# Varying a helical minibinder against an Exiguobacterium exonuclease

Let's begin with a tryptophan. It sits just after a proline in a loop of our target, a protein from Exiguobacterium annotated as exonuclease RNase T and DNA polymerase III. That loop and the nearby helices form the site for a 93-residue minibinder.

The target sequence, which may be a single domain, is: MPPYTLAIDFETANRNSRSICAFGWSVLSEGRVVTSEQVLINPEEDFDAGNIRVHGIRPSDVWDAPALPEAMEAHGLFKLIEKAELVIAHNAAFDMGALQKAVQKYDLYQMPTFQYGCTVKLSRKLYPWLPNHKLNTMAEFLNVSFKHHDAKEDAYICALLLQDMFDRTNIEHPVELHRFCGVRMGEVAY

Our starting binder is: DAGLGEIARLRAEIAALQGIAAEYAKEGEVLQARQHELERQLAAAGGKDPDLARQLREVKRDISRVEDEAFRVQLRVLQKEVRIEEIKEEMAQ

The predicted pose of the binder on its target:
């Protein structure tokens, strides 16, 4: 498989960020978005009304969904994360914190260590004139309509944003792009 | 010394470029306000005013031009910031 970047996004059921109830991802290969997928996840925790209002996922939507370990195994997500050149998210510290807490909850020994980048931080460097760098603002900048707070759509927009950054900078390597922008990457380790 | 002098020059060039980017940002704000105004007027006309539609297309084209210019200026800023970091690394060795 050619080298790729993996954009991810989570929705959470409640204030505990480990309460992942949707896992969205999008793959960029050779500077282009090639796939976008989502799975619903039974967080095995209660839902707060505020979270439901934001993303529209209700307890009834995930009653029959797998918990995180089974969902990740069934969709090959451990390997997909492991083999990515870089994992990215929009405001990545939140998503990586959520993932780390979920690893602790389920004792996910299969989860690799990996490096990650942040499209919010890249956007602040590349588009400083924009009023903010929230995902909806970036979608408007890209002239892309997107559906409210859907992990698939959010991961897709994050990937499209990186694609636009590759196109505009002529730097099609995500690690090199972070270096060019002076943005430090992070690492998830256990 | 020569490294510190070059850093000072690059920082002055960055500041000048950031001033140019601020002017594009101001122009962009004006154009976006005009876009919003035209969208309101076209909606009030039931979407059937060819002159308003033409003006809206022209404003959208101008917004794209301004964003492209702002981005080109920002690339020059980032290239100079990279050069500053290279000089700092050379001086640290």
């Amino acid at each position: 498989m050619p080298p790729y970047t993996l954009a991810i996004d989570f929705e959470t059921a409640n204030r505990n960020s480990r309460s992942i109830c949707a896992f969205g991802w999008s793959v960029l290969s050779e500077g282009r978005v090639v796939t976008s997928e989502q799975v619903l996840i039974n967080p095995e925790e209660d839902f707060d009304a505020g979270n439901i209002r934001v993303h529209g996922i209700r307890p009834s939507d995930v009653w029959d969904a797998p918990a995180l370990p089974e969902a990740m195994e069934a969709h090959g997500l451990f390997k997909l994360i492991e083999k990515a050149e870089l994992v990215i998210a929009h405001n990545a510290a939140f998503d990586m914190g959520a993932l780390q807490k979920a690893v602790q909850k389920y004792d996910l020994y299969q989860m690799p260590t990996f490096q990650y980048g942040c499209t919010v931080k890249l956007s602040r460097k590349l588009y400083p004139w924009l009023p903010n760098h929230k995902l909806n603002t970036m979608a408007e900048f890209l002239n892309v309509s997107f559906k409210h707070h859907d992990a698939k759509e959010d991961a897709y927009i994050c990937a499209l944003l990186l694609q636009d950054m590759f196109d505009r900078t002529n730097i099609e390597h995500p690690v090199e792009l972070h270096r060019f922008c002076g943005v430090r990457m992070g690492e998830v380790a256990y | 010394d020569a490294g510190l002098g070059e850093i000072a020059r690059l920082r002055a060039e960055i500041a000048a470029l950031q001033g140019i980017a601020a002017e594009y940002a101001k122009e962009g704000e004006v154009l976006q306000a005009r876009q919003h105004e035209l969208e309101r007027q076209l909606a009030a006309a039931g979407g059937k005013d060819p002159d308003l539609a033409r003006q809206l297309r022209e404003v959208k084209r101008d917004i794209s031009r301004v964003e492209d210019e702002a981005f080109r200026v920002q690339l020059r800023v980032l290239q100079k910031e990279v050069r500053i970091e290279e000089i700092k690394e050379e001086m640290a060795q």

Every structure here, and every gain, loss or tie, is estimated by computation rather than measured.

The tryptophan is the target's W129, and the binder's second helix meets it with A70 and F71. F71 also touches target L126, Y127 and R168. Nearby, binder E67 rests against target F141, and binder D68 forms a salt bridge with R168. Farther along the helix, Q74 hydrogen-bonds to the backbone of target K125, while L75, L78, Q79 and V82 gather around target F180.

All mutations are in the binder. Each variant is built on the running best and compared with it.

## A70Y/V82W

A70Y/V82W is predicted to destabilize the complex. The tyrosine keeps target W129 and adds P128, while the new tryptophan keeps target F180 and adds R179. Elsewhere, binder E67 gains W129, but Q74 loses target L126. The larger rings may disturb how the helix sits, though we cannot blame either alone. We keep the starting design.

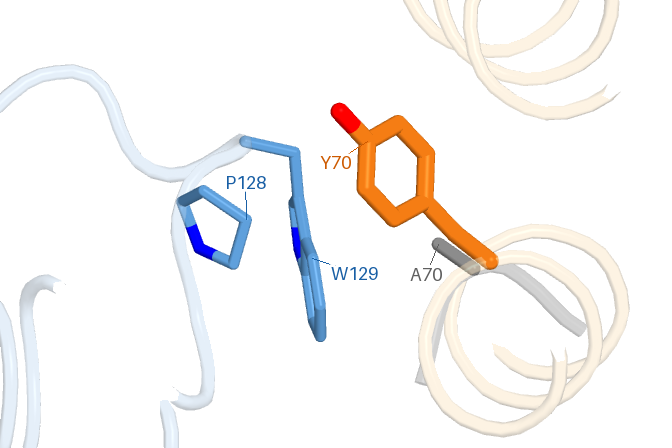
A70Y beside target P128 and W129, with the old side chain in gray, the new one in orange and target residues in blue. The close-ups each come from a single predicted structure, whose polar contacts are dashed; some don't hold up in repeat predictions, and the text doesn't count them.

## L78Q

With L78Q, the modelled interaction gets weaker. Leucine lies against target K125 and F180. Glutamine keeps F180 and hydrogen-bonds to its backbone, but gives up K125. Burying an amide means stripping water from it, and the new bond may not repay that cost. Leucine stays.

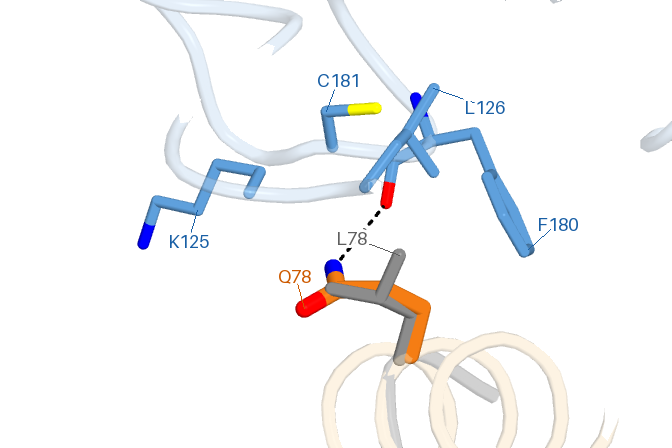
L78Q among target K125, L126, F180 and C181.

## L78I/E81W

For L78I/E81W, the predicted effect is strongly negative. Isoleucine holds target F180 but loses K125. Binder E81 only grazes K125, and the tryptophan replacing it finds no stable partner. Isoleucine branches close to the backbone and may fit this helix less well, but either mutation could contribute. We drop both.

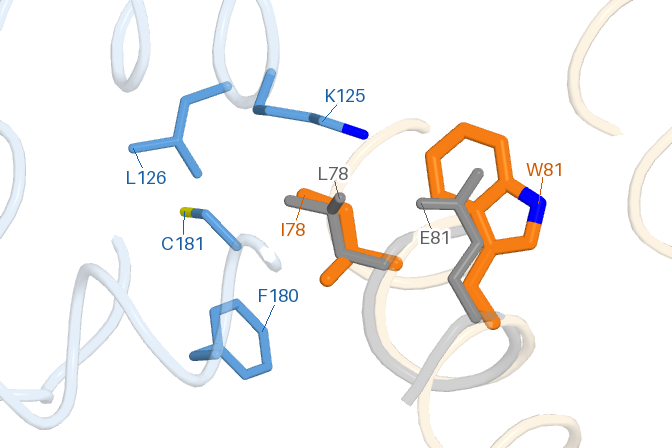
L78I/E81W with target K125, L126, F180 and C181.

## L75M

L75M leaves the modelled interaction about the same. Methionine keeps leucine's contact with target F180 and also reaches T169. An added contact, then, need not be a gain, and the starting design remains the running best.

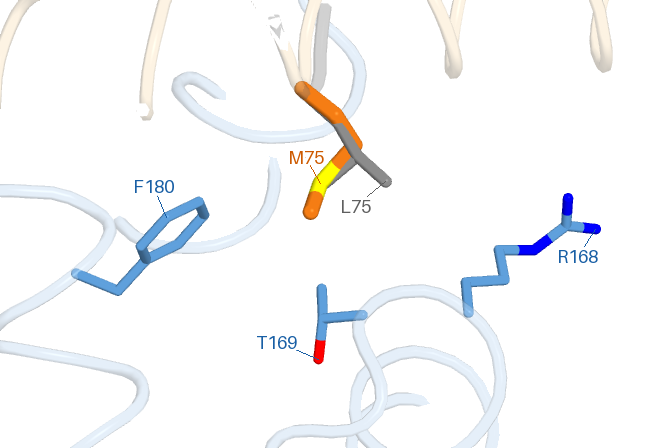
L75M near target R168, T169 and F180.

## E67N

E67N is predicted to stabilize the complex. Asparagine rests against target F141, as glutamate does, and adds a hydrogen bond to W129. The shorter side chain plausibly places its polar group at a better distance from the tryptophan. This variant becomes the running best.

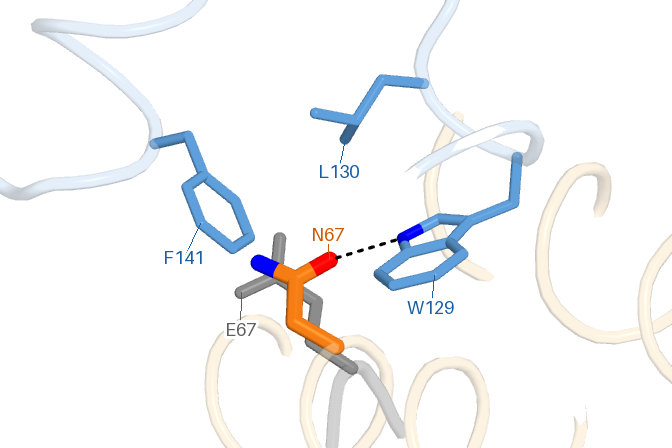
E67N beside target W129, L130 and F141.

## N67I/F71W

With N67I/F71W, the modelled interaction gets much weaker. The binder can no longer be placed reliably, so we have no new contacts to read. Isoleucine's side chain cannot hydrogen-bond to target W129, and tryptophan may be too large for F71's space among target L126, Y127, W129 and R168. Either could be responsible, and neither is kept.

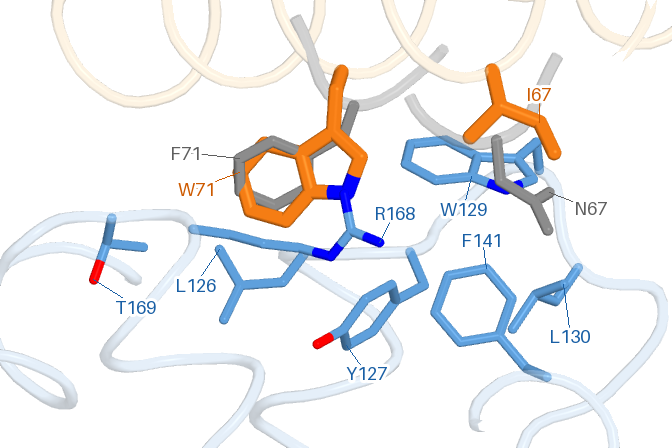
N67I/F71W with target L126, Y127, W129, L130, F141, R168 and T169.

## Q32L/L75F

The predicted effect of Q32L/L75F is positive. On the binder's first helix, position 32 trades a hydrogen bond with target E140 for nonpolar contact with P131, and binder Q35 picks up a hydrogen bond to E140. On the second helix, F75 keeps target F180 and adds T169, which binder F71 now touches too. Better nonpolar coverage is a reasonable explanation, but we cannot divide the credit. Both mutations carry forward.

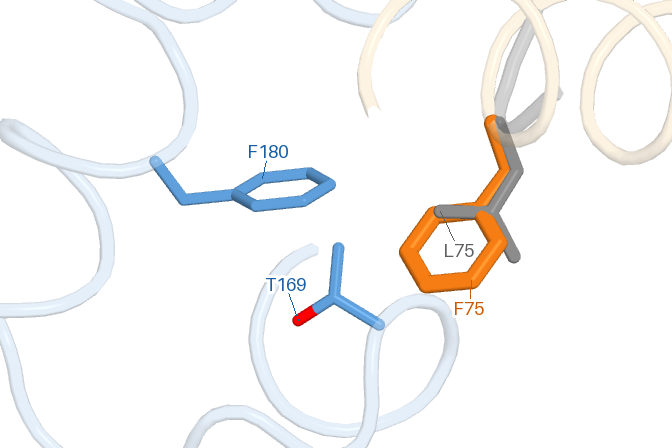
L75F next to target T169 and F180.

## N67M/L78I

N67M/L78I is predicted to destabilize the complex. Methionine touches target W129 and F141 and extends to L130, but the hydrogen bond to W129 is gone. Isoleucine keeps target K125 and F180 while losing L126, and binder Q74 gains contact with W129. The new contacts apparently do not make up for the lost ones, so the running best stands.

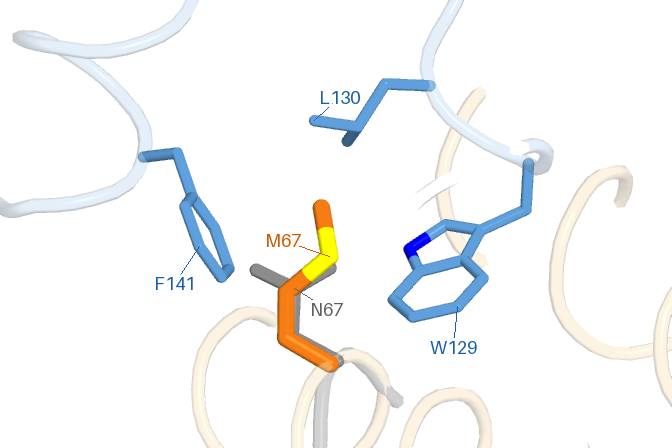
N67M alongside target W129, L130 and F141.

## A21V/Q35K

With A21V/Q35K, the modelled interaction gets stronger. Alanine only brushes target W129, whereas valine settles against it. Lysine replaces glutamine's hydrogen bond to target E140 with a salt bridge. Both changes make chemical sense, with more hydrocarbon beside a ring and a positive charge beside a negative one, though neither is tested alone. Both join the running best.

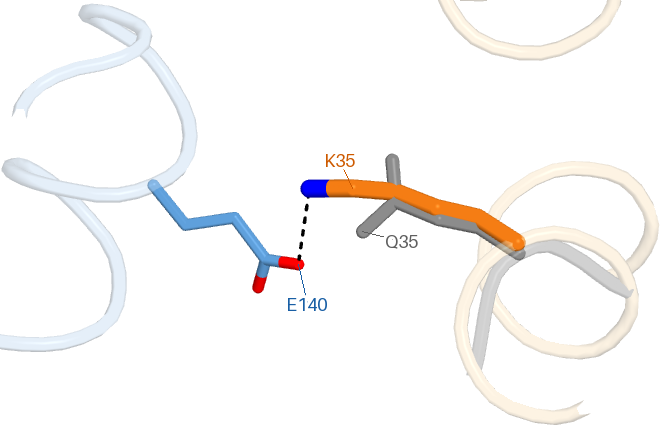
Q35K with target E140.

## K35R/A70T

K35R/A70T has a negative predicted effect. Arginine still touches target E140, but despite its charge it does not retain the salt bridge. Threonine, like alanine, lies against target W129. Meanwhile, binder Q74 gains W129 and L78 loses target K125. The missing salt bridge is one plausible cause, and threonine's poorer fit to a helix is another. We keep K35 and A70.

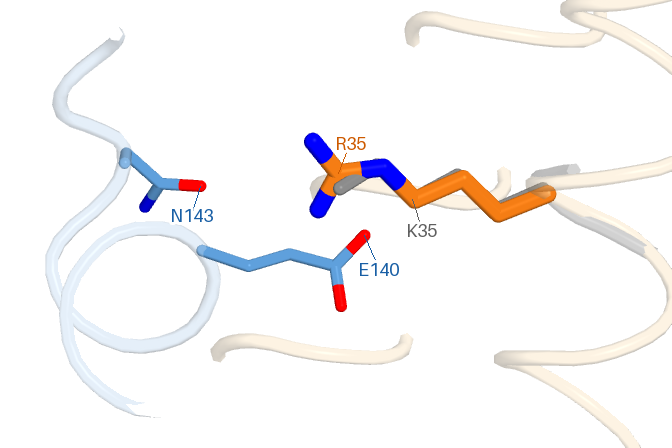
K35R near target E140 and N143.

## N67D/E81D

For N67D/E81D, the predicted effect is neutral. Aspartate at 67 preserves the hydrogen bond to target W129 and the contacts with W129 and F141. Position 81 loses only its glancing touch on target K125. Since aspartate is charged like the original glutamate, this suggests that length and hydrogen bonding matter more at 67 than charge does. The running best is unchanged.

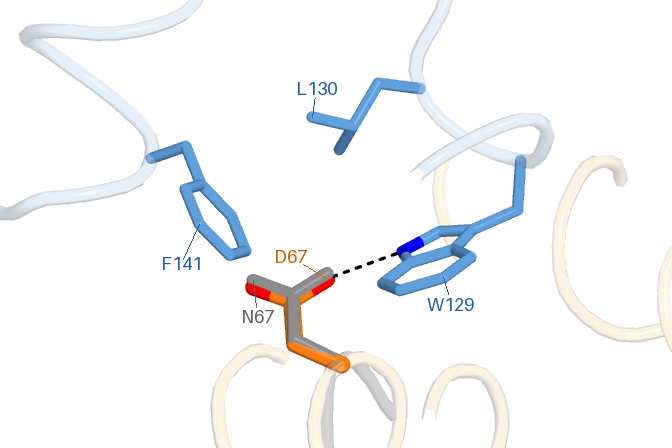
N67D beside target W129, L130 and F141.

## V21I

V21I is predicted to leave the complex about as stable as before. Both side chains lean on target W129, and the extra carbon finds no new partner. Valine stays.

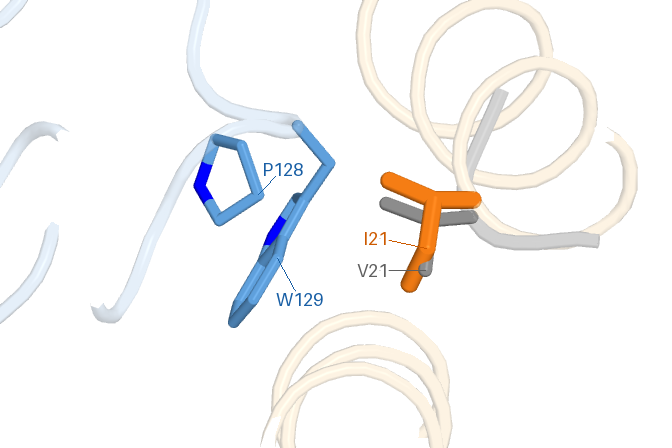
V21I next to target P128 and W129.

## L32H/H36R

With L32H/H36R, the modelled interaction holds steady. Position 32 leaves target P131 and only skims E140, while position 36 loses its hydrogen bond to E140. However, binder E39 no longer sits close to that same negative charge. Relief of repulsion might offset the losses, or these contacts may simply count for little. Neither mutation is adopted.

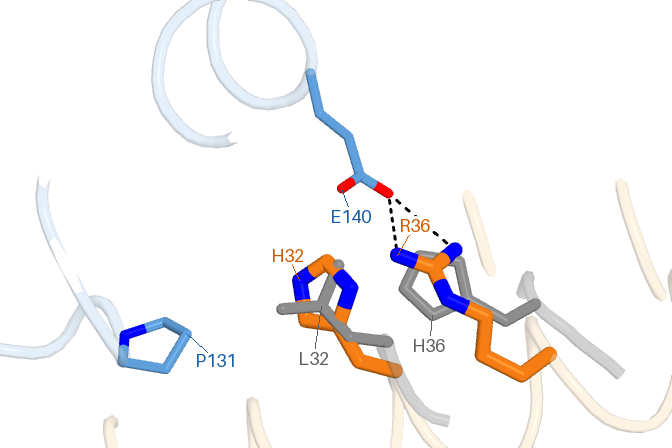
L32H/H36R with target P131 and E140.

## F75M

The predicted effect of F75M is negligible. Methionine touches target T169 and F180 just as phenylalanine does, so an aromatic ring seems optional here. The running best keeps F75.

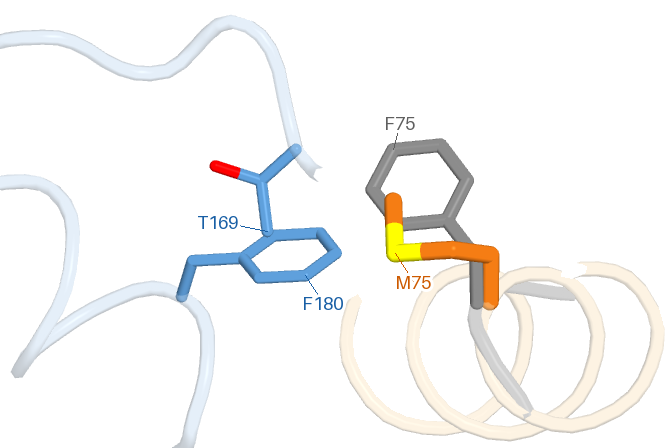
F75M alongside target T169 and F180.

## Q79I

Q79I makes little difference to the modelled interaction. Polar glutamine and nonpolar isoleucine both rest on target F180, which suggests a tolerant position. We retain glutamine.

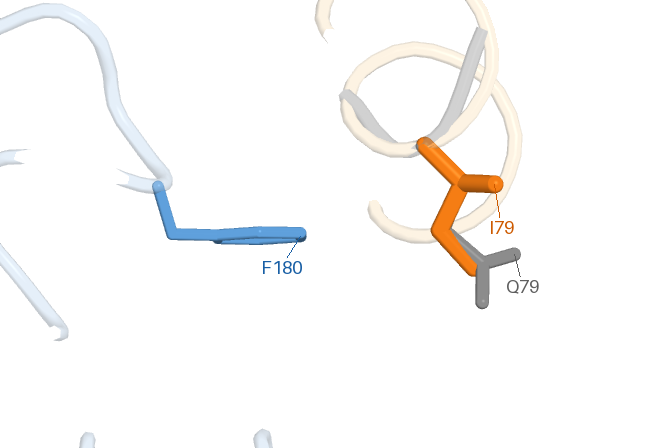
Q79I beside target F180.

## E29A/A45V

E29A/A45V is predicted neither to stabilize nor to destabilize the complex. Both positions lie on the first helix and have no lasting contact with the target before or after mutation, which fits the result. Neither change carries forward.

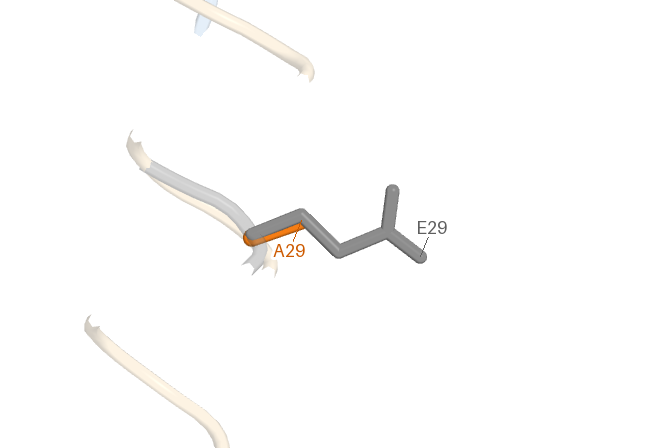
E29A, with no target residue near enough to draw.

## A21V/Q32L/Q35K/E67N/L75F

The best design overall carries A21V/Q32L/Q35K/E67N/L75F. Its modelled interaction is much stronger than that of the starting binder, and its interface is predicted with confidence.

Its sequence is: DAGLGEIARLRAEIAALQGIVAEYAKEGEVLLARKHELERQLAAAGGKDPDLARQLREVKRDISRVNDEAFRVQFRVLQKEVRIEEIKEEMAQ

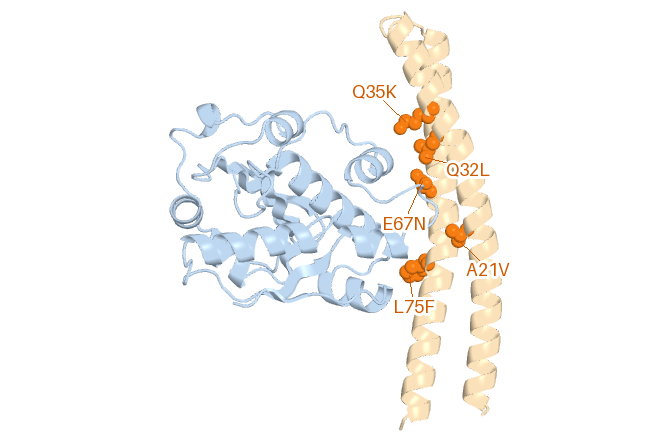
The whole final complex, with the target in pale blue, the binder in pale orange and side chains that differ from the start as orange spheres.

## What this target wants from a binder

Let's return to target W129. The predictions favor surrounding it with compact nonpolar side chains, here binder V21, A25 and A70, together with the ring of F71. At binder position 67 they favor a short hydrogen-bonding residue, either asparagine or aspartate. Binder D68 and Q74 supply polar links to target R168 and the K125 backbone, though no variant tests them.

Around target F180, the predictions favor leucine at binder position 78, where it also reaches target K125 and L126. Every variant that replaces it fares worse, although only L78Q changes it alone. Its neighbors are more forgiving: position 75 takes phenylalanine or methionine, and 79 takes glutamine or isoleucine.

On the first helix, the favored design offers K35 to target E140 and L32 to target P131. Each arrives with another mutation, and the P131 contact appears dispensable.

The predictions discourage nonpolar replacements at 67, bulkier residues at 70, 71, 81 and 82, and arginine at 35, with the caution that all of these come from paired mutations. Across the site, they favor side chains of fitting length and chemistry over those that merely touch more of the target.